The binder covered an almost entirely helical surface of a hemerythrin family protein from Desulfuromonadia. Charged side chains and glutamines made up much of this surface, with hydrophobic residues lying among them.

Target sequence: MALISWSDSLSVKVKQFDDQHKKLVDMVNQLFDAMKAGKGNQVMGDILKSLIQYTQTHFAAEERIMKQYGYPDFEAHKKEHNALVMQVLDLQKQFQEGKAVLTQNVMTFLRDWLSKHIQGDDKKYGVYLNGKGVS

The starting binder, an antibody Fv: VH: EVQLVESGGVLVKPGGSLKLSCAASGFTFSNYQMSWVRQTPEKRLEWVATISASGSQTYYTDDVKGRFTVSRDNARNNLFLQMSHLRSEDTGIYYCSREIGISAIDFWGRGTTLTVSS VL: DIQMTQSPTSLSVSVGETVTITCRISENTRLLLAWYQQKEGKSPQLLVYAAGRLADGVPSRFSGSGSGTQYSLKINSLQSEDFGNYYCQHNYGFALTFGGGTKVEIK

Predicted starting complex, target first:
């Protein structure tokens, strides 16, 4: 059973970013599966690092197109991206130091943040980009 | 106390081979991604290689691909760099490095000096 | 290709002055920028990570700032023990890239 099931409710109506969001969903699900399977800390740490690195690449791609098309809420959206990156970096540091473990609560946090970000903030830029002829 | 102690650096002729070692202590070594970073005689810092916490993923700067292999022994808390086809531009101080998150190196070893000269 | 420009290459300053070192990167680094200090004969030491987070034990006179493609390290009221080389470092796609360094000399 996947932690996050992709559905049309997550679509931002821009294929590039739907594809990238699906990849993020897959990575969060991989981390959840590793946690359920009792994988060692180094395996889960590797998956978490890959997730964080891809999140960076994804956010950079979103910000690039928002700036290219003059998205009015660009600075607010970028600020939210920076806040998320800081949250997951703090989690990773705590995990490395033995101060946190991947638990159901941590996985719920990652699920909720990703879904809320996509459905709230990312859908707004999707509507804007569609108005500019991007889909 | 976190300690990273490199060894194995010597004078080697061009084309030679060498294996560097790093003994880690004072932390849970297997929780951390580790890197090798070298410092040239001109004091430039150059990333060489990175190995994931499990050892399943390795990354190399383009200059060293095919010549260097990074590896780790999590049971013995050791990081290694196997080098071959050494060139004069490989000369420098090689640091064993512990990565924090995906953004920084929070602990550097004392370094081991490699000189590649005829 | 990621271009990374650190400036200035050297500074000659007096104790008590405020110093700013700048790092420009050709691509958005998303706050994955760190600053290191290397004193003569020593290994580098982390000062700042994630663009603005001070590493443990680093004096509060050091601060990092910036976003996107431009980042700065600031040393308020420079002390005699602060001389040495300073490096920025960026992580992009699992590759680490270091700036060319800034030599800070006490006048």
């Amino acid at each position: 059973m996947a932690l996050i099931s992709w559905s049309d409710s997550l679509s931002v109506k821009v294929k590039q970013f739907d594809d990238q969001h699906k990849k993020l969903v897959d990575m969060v699900n991989q981390l959840f599966d590793a946690m359920k399977a009792g994988k060692g800390n180094q395996v889960m740490g590797d998956i978490l690092k890959s997730l964080i690195q891809y999140t960076q690449t994804h956010f950079a791609a979103e910000e690039r197109i928002m700036k290219q098309y003059g998205y009015p809420d660009f600075e607010a959206h970028k600020k939210e991206h920076n806040a998320l990156v800081m949250q997951v970096l703090d989690l990773q540091k705590q995990f490395q130091e033995g101060k946190a473990v991947l638990t159901q609560n941590v996985m719920t946090f990652l699920r909720d943040w990703l879904s809320k970000h996509i459905q709230g903030d990312d859908k707004k830029y999707g509507v804007y980009l569609n108005g500019k002829g991007v889909s | 106390e976190v300690q990273l102690v490199e060894s194995g650096g010597v004078l080697v002729k061009p084309g030679g081979s060498l294996k560097l070692s790093c003994a880690a202590s004072g932390f849970t070594f297997s929780n951390y991604q580790m890197s090798w970073v070298r410092q040239t005689p001109e004091k430039r810092l150059e990333w060489v290689a990175t190995i994931s916490a499990s050892g399943s993923q390795t990354y190399y700067t383009d200059d060293v691909k095919g010549r260097f292999t990074v590896s780790r022994d999590n049971a013995r808390n050791n990081l290694f760099l196997q080098m071959s086809h050494l060139r004069s531009e490989d000369t420098g101080i090689y640091y064993c490095s512990r990565e924090i998150g995906i953004s920084a190196i929070d602990f550097w070893g004392r370094g081991t000096t490699l000189t590649v000269s005829s | 290709d990621i271009q990374m420009t650190q400036s200035p290459t050297s500074l000659s300053v007096s104790v008590g002055e405020t110093v700013t070192i700048t790092c420009r990167i050709s691509e958005n680094t998303r706050l994955l920028l760190a600053w290191y200090q290397q004193k003569e004969g020593k290994s580098p030491q982390l000062l700042v990570y994630a663009a603005g987070r001070l590493a443990d034990g680093v004096p509060s006179r050091f601060s990092g700032s910036g976003s996107g493609t431009q980042y700065s390290l600031k040393i308020n009221s420079l002390q005699s023990e602060d001389f040495g080389n300073y490096y920025c470092q960026h992580n992009y796609g699992f590759a680490l890239t270091f700036g060319g360094g800034t030599k800070v000399e006490i006048k």

Both the structures and the effects of the mutations were computed, not measured. Numbering ran sequentially along each chain. Binder residues are marked heavy or light, and all others belong to the target. Each mutant was made from the template, the best design up to that point, and compared with it.

## Mutant 1: light L32K

Light Leu32, in CDR-L1, rested against the target's Gln56 and Leu89. Replacing it with lysine was expected to weaken the complex greatly. The mutant could not be placed reliably on the target, but a charge beside Leu89 would probably have shed water without finding a partner.

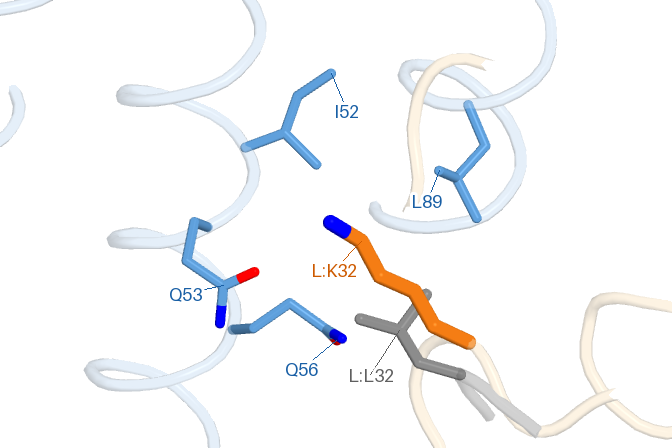
Light L32K overlaid on the template's pose near target Gln56 and Leu89, with the old side chain gray, the new one orange and target residues blue. Here and below, any dashes link polar atoms that lie close in one sampled model; the discussion ignores those that don't recur across predictions.

## Mutant 2: heavy S54A/light R53S

Heavy Ser54, in CDR-H2, touched Gln42 and hydrogen-bonded to Asp46 through side chain and backbone. Light Arg53, in CDR-L2, lay against Met86 and formed a salt bridge with Asp90. Assessed against the target, the mutant showed a large loss in predicted affinity. No dependable binding geometry emerged. Each mutation removed a partner for an aspartate, and either could have been responsible.

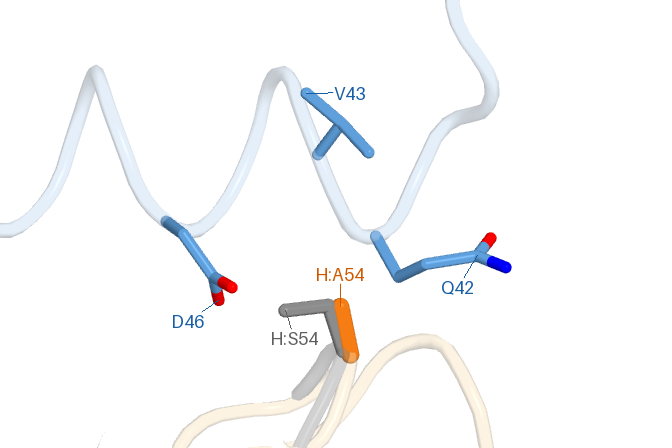
Heavy S54A overlaid on the template's pose near target Gln42, Val43 and Asp46.

## Mutant 3: heavy I100E

Heavy Ile100, in CDR-H3, leaned on Lys93. As a variant of the template, I100E was predicted to be a far weaker binder, and its placement was uncertain. Although glutamate can pair with lysine, the useful contact was probably with the lysine's hydrocarbon stem, and nearby Glu97 may have repelled the acid.

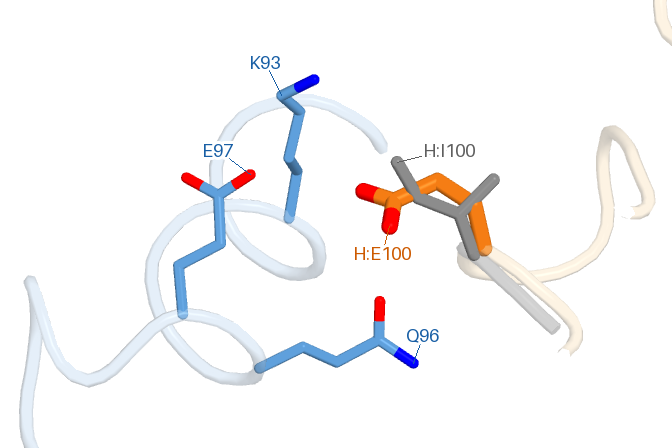
Heavy I100E with target Lys93, Gln96 and Glu97.

## Mutant 4: heavy S56D/I102S

Heavy Ser56, in CDR-H2, hydrogen-bonded to Asp46. Heavy Ile102, in CDR-H3, nestled among Lys49, Ile52, Gln53 and Leu89, its backbone bonded to Gln92. The mutations were expected to leave the complex about as strong, and were not kept.

Heavy Asp56 found no stable contact, and heavy Gly101 lost its bond to Gln96. Heavy Ser102, however, hydrogen-bonded to Gln92 and added backbone bonds to Lys49 and Gln53, perhaps offsetting the losses.

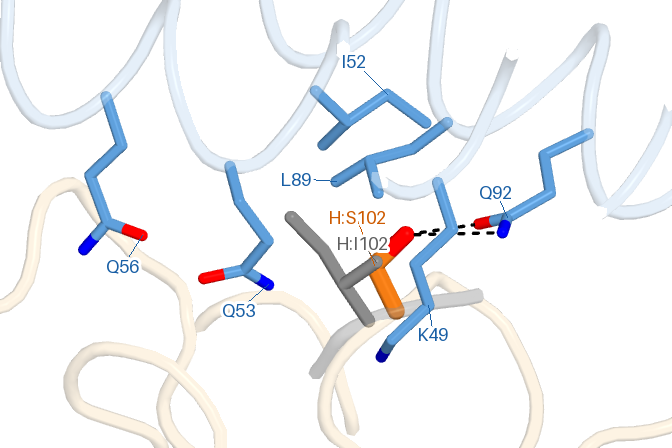
Heavy I102S among target Lys49, Ile52, Gln53, Leu89 and Gln92.

## Mutant 5: light L32E

Glutamate replaced light Leu32 against Gln56 and Leu89. The computed result was a large loss in affinity, with no trustworthy pose. Since both charges had fared badly, this site probably needed a nonpolar side chain.

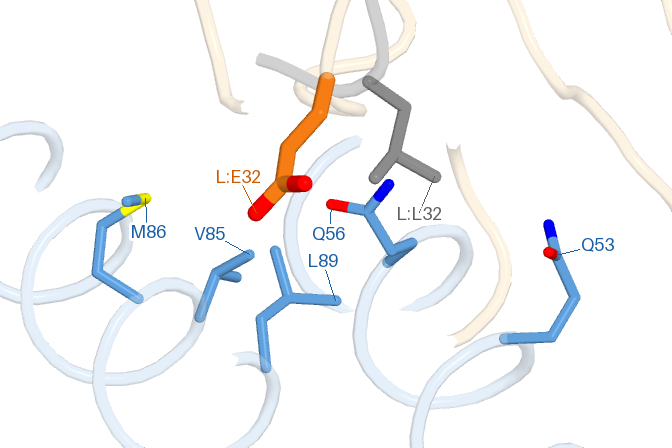
Light L32E overlaid on the template's pose near target Gln56, Val85 and Leu89.

## Mutant 6: heavy A53Q

Heavy Ala53, in CDR-H2, met the target only through a backbone hydrogen bond to Asp46. A53Q was predicted to be a stronger binder and became the template. Glutamine preserved that bond and reached Gln42 and Gly45, so its length probably let it cover surface that alanine could not.

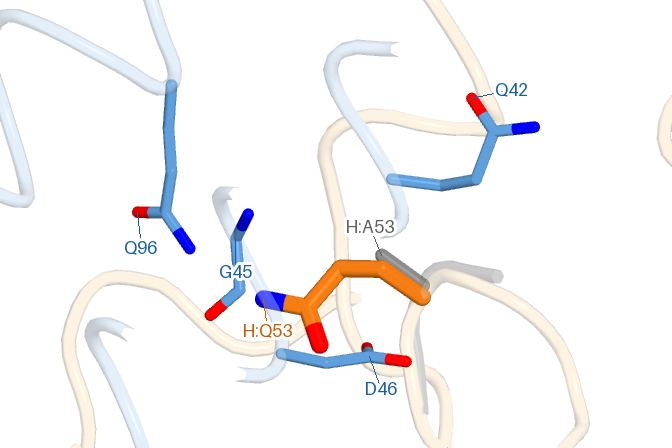
Heavy A53Q with target Gln42, Gly45 and Asp46.

## Mutant 7: light R53L

Light Arg53, the partner of Met86 and Asp90, became leucine. This was expected to weaken the complex severely. The binding geometry was unresolved, but leucine could in principle still have packed against methionine, making the missing salt bridge the likelier cause.

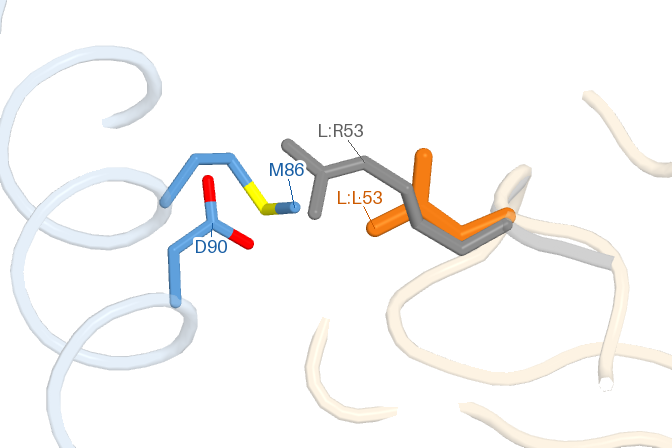
Light R53L overlaid on the template's pose near target Met86 and Asp90.

## Mutant 8: heavy Q33E/light N91S

Heavy Gln33, in CDR-H1, lay against Lys49 and hydrogen-bonded to it, while light Asn91, in CDR-L3, grazed Gln56. The mutant showed essentially no change in predicted affinity, and the template stood.

Heavy Glu33 formed a salt bridge with Lys49, light Ser91 remained marginal, and heavy Ile100 lost contact with Lys93. Gain and loss may have cancelled.

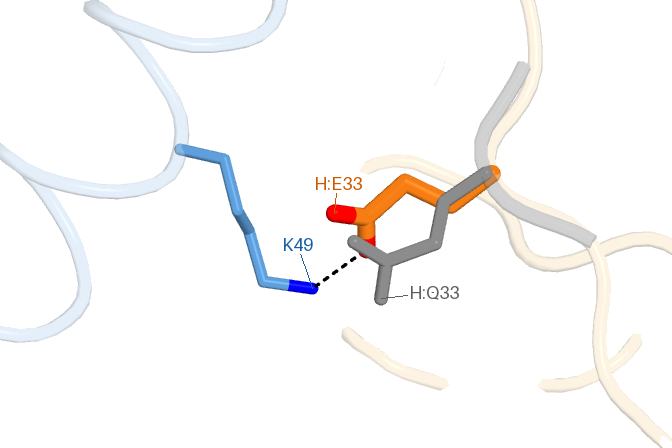
Heavy Q33E beside target Lys49.

## Mutant 9: heavy N31Q/I100L

Heavy Asn31, in CDR-H1, touched Gln96 and hydrogen-bonded to its backbone, and heavy Ile100 rested on Lys93. Relative to the template, the mutant was modelled as a weaker binder.

Heavy Gln31 left Gln96 for Asn41. Heavy Leu100 still met Lys93, but light Tyr49, in the framework, no longer did. The longer amide may have fitted poorly at Gln96, although the two mutations were not tested separately.

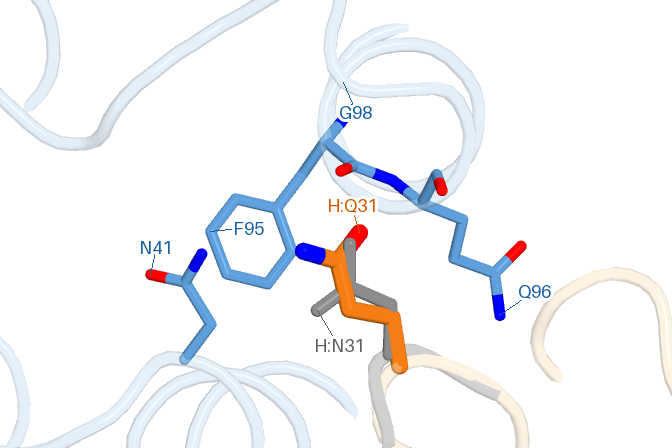
Heavy N31Q with target Asn41, Phe95 and Gln96.

## Mutant 10: heavy I100H

Histidine took the place of heavy Ile100 against Lys93. The mutation was expected to weaken the complex. The ring maintained that contact, while light Tyr49 lost its own with the lysine. Like glutamate, polar histidine probably suited the lysine's stem less well than an aliphatic group did.

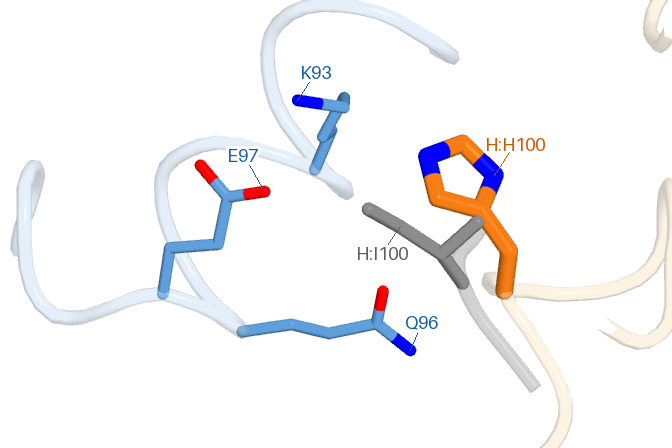
Heavy I100H with target Lys93, Gln96 and Glu97.

## Mutant 11: heavy S56A/G101F

Heavy Ser56 hydrogen-bonded to Asp46, and the backbone of heavy Gly101, in CDR-H3, to Gln96. Against the target, this mutant lost computed affinity.

Heavy Ala56 only brushed Asp46. Heavy Phe101 made backbone bonds to Lys49 and Gln96 and lay against Leu89 and Lys93, but heavy Ile100 lost Lys93. The ring may have displaced its neighbour, though the missing serine hydroxyl could also have mattered.

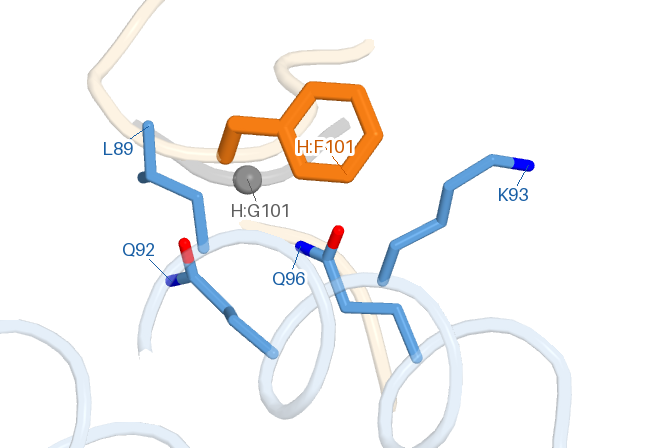
Heavy G101F with target Leu89, Gln92, Lys93 and Gln96.

## Mutant 12: heavy G101D

Heavy Gly101, with its backbone bond to Gln96, was next changed alone. G101D was predicted to bind far more weakly than the template. No reliable arrangement was found, but the loop may have needed glycine's small size or flexibility, and burying a charge would have added to the cost.

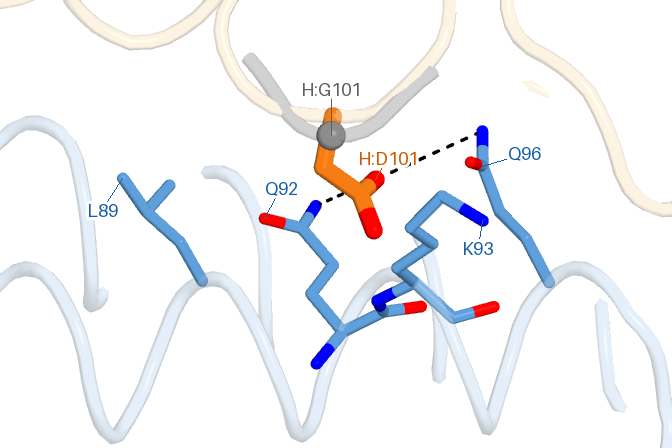
Heavy G101D with target Leu89, Gln92, Lys93 and Gln96.

## Mutant 13: light R30L

Light Arg30, in CDR-L1, lay across Gln56, Phe59 and Val85, with a salt bridge to Glu63 and a hydrogen bond to Asn82. R30L was expected to strengthen the complex and was carried forward.

Leucine gave up those polar bonds and settled against Phe59 and Ala60. Light Glu27 gained a salt bridge with Arg64, and the backbones of light Thr29 and light Asn91 bonded to Gln56. A compact hydrophobe apparently let the surrounding loops fit better.

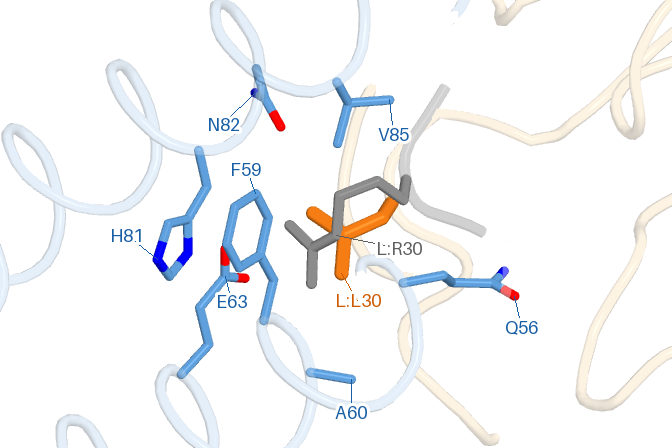
Light R30L with target Phe59, Ala60, Glu63 and Asn82.

## Mutant 14: heavy I100L/light L30I

Heavy Ile100 contacted Lys93, and light Leu30 contacted Phe59 and Ala60. Exchanging each for its isomer gave a gain in predicted affinity, and both mutations entered the template.

Light Ile30 additionally reached Gln56 and Val85, and light Tyr92 met Thr57. Heavy Leu100 stayed on Lys93, which light Tyr49 again released. Fuller packing around light Ile30 was a plausible explanation, but neither mutation was isolated.

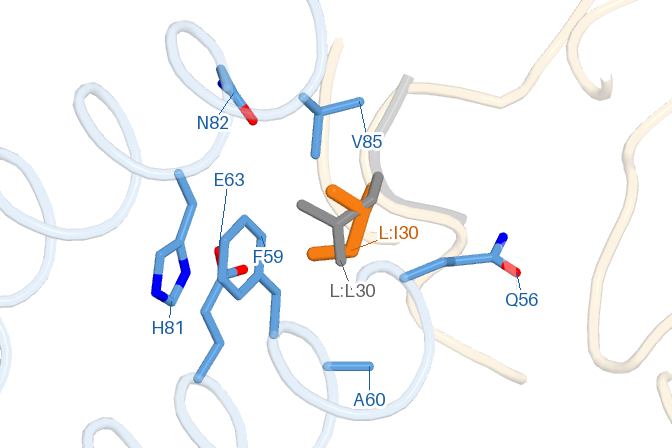
Light L30I with target Gln56, Phe59, Ala60 and Val85.

## Mutant 15: light N91S

Light Asn91 by now hydrogen-bonded to Gln53 through its side chain and to Gln56 through its backbone. N91S was modelled as about an equally effective binder and was not adopted. Serine retained only the backbone bond, suggesting that the amide contributed little.

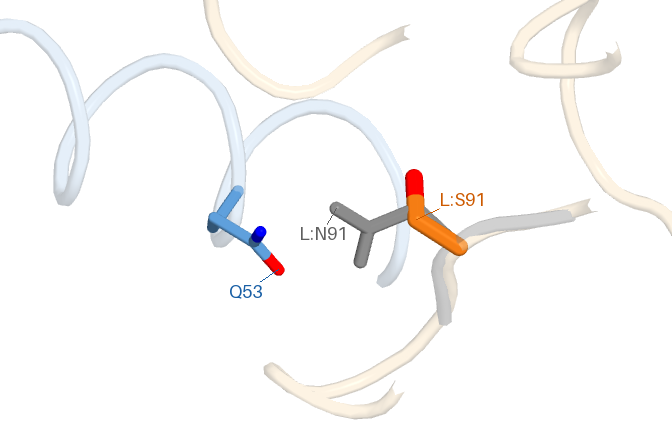
Light N91S beside target Gln53.

## Mutant 16: heavy Q33E/S52Y

Heavy Gln33 touched and hydrogen-bonded to Lys49, while heavy Ser52, in CDR-H2, bonded to Asp46. The pair was expected to strengthen the complex, and this mutant became the template.

Heavy Tyr52 lay over Asp46 and Lys49. Heavy Glu33 formed a salt bridge with Lys49 and a hydrogen bond with Gln96, despite sitting near the like charge of Asp46. Heavy Glu99 also paired with Lys49 and heavy Ser30 engaged Gln42, while heavy Gln53 and heavy Ser56 lost hydrogen bonds to Gly45 and Asp46, respectively. Because Q33E had brought no gain alongside light N91S in an earlier template, the tyrosine may have mattered, alone or by helping to enclose Lys49.

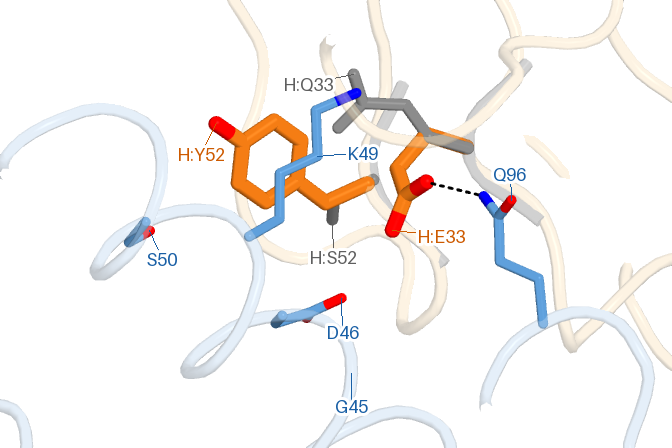
Heavy Q33E/S52Y with target Asp46, Lys49 and Gln96.

## Mutant 17: heavy S56H

Heavy Ser56 now scarcely reached Asp46. Histidine there produced no appreciable change in computed affinity, and the template was retained. The ring made no persistent contact, probably because this position lay at the rim of the interface.

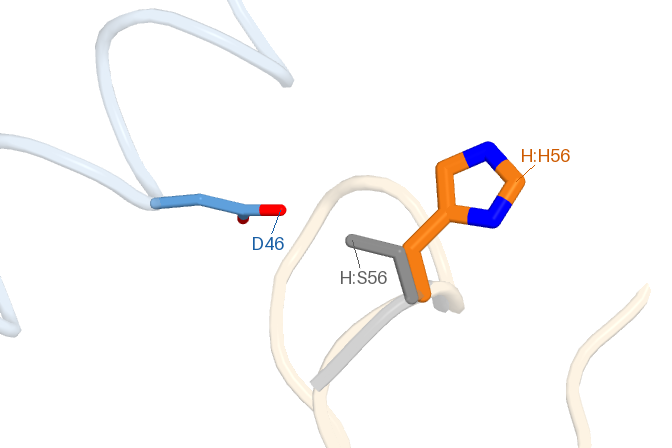
Heavy S56H near target Asp46.

## What the target wanted

The best design was mutant 16, carrying heavy Q33E/S52Y/A53Q/I100L and light R30I relative to the start. It was predicted to bind far better than the starting Fv, through a confidently modelled interface.

Final sequence: VH: EVQLVESGGVLVKPGGSLKLSCAASGFTFSNYEMSWVRQTPEKRLEWVATIYQSGSQTYYTDDVKGRFTVSRDNARNNLFLQMSHLRSEDTGIYYCSRELGISAIDFWGRGTTLTVSS VL: DIQMTQSPTSLSVSVGETVTITCRISENTILLLAWYQQKEGKSPQLLVYAAGRLADGVPSRFSGSGSGTQYSLKINSLQSEDFGNYYCQHNYGFALTFGGGTKVEIK

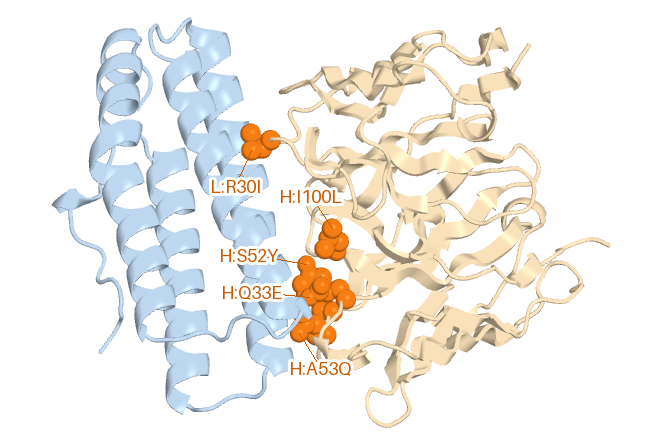
The final complex, with the target pale blue, the binder pale orange and side chains that differ from the start as orange spheres.

On the light chain, the predictions favored aliphatic side chains at position 30, against Phe59, Ala60 and Val85, and at position 32, against Gln56 and Leu89. They also favored keeping light Arg53 opposite Asp90.

On the heavy chain, they favored glutamine at 53 to reach Gln42 and Gly45, and glutamate at 33 together with tyrosine at 52 around Lys49. Heavy Ser54 remained bonded to Asp46, though it was never tested alone. CDR-H3 fared best with isoleucine or leucine at 100, against Lys93, and glycine at 101. Heavy 56 and light 91 tolerated change, as did heavy 102 in the one pairing tried.

The predictions argued against a charge at light 32, an acid at heavy 100 or 101, histidine at heavy 100, and removal of light Arg53. Salt bridges had to be judged site by site: the same change from arginine to leucine raised predicted affinity at light 30 and sharply lowered it at light 53.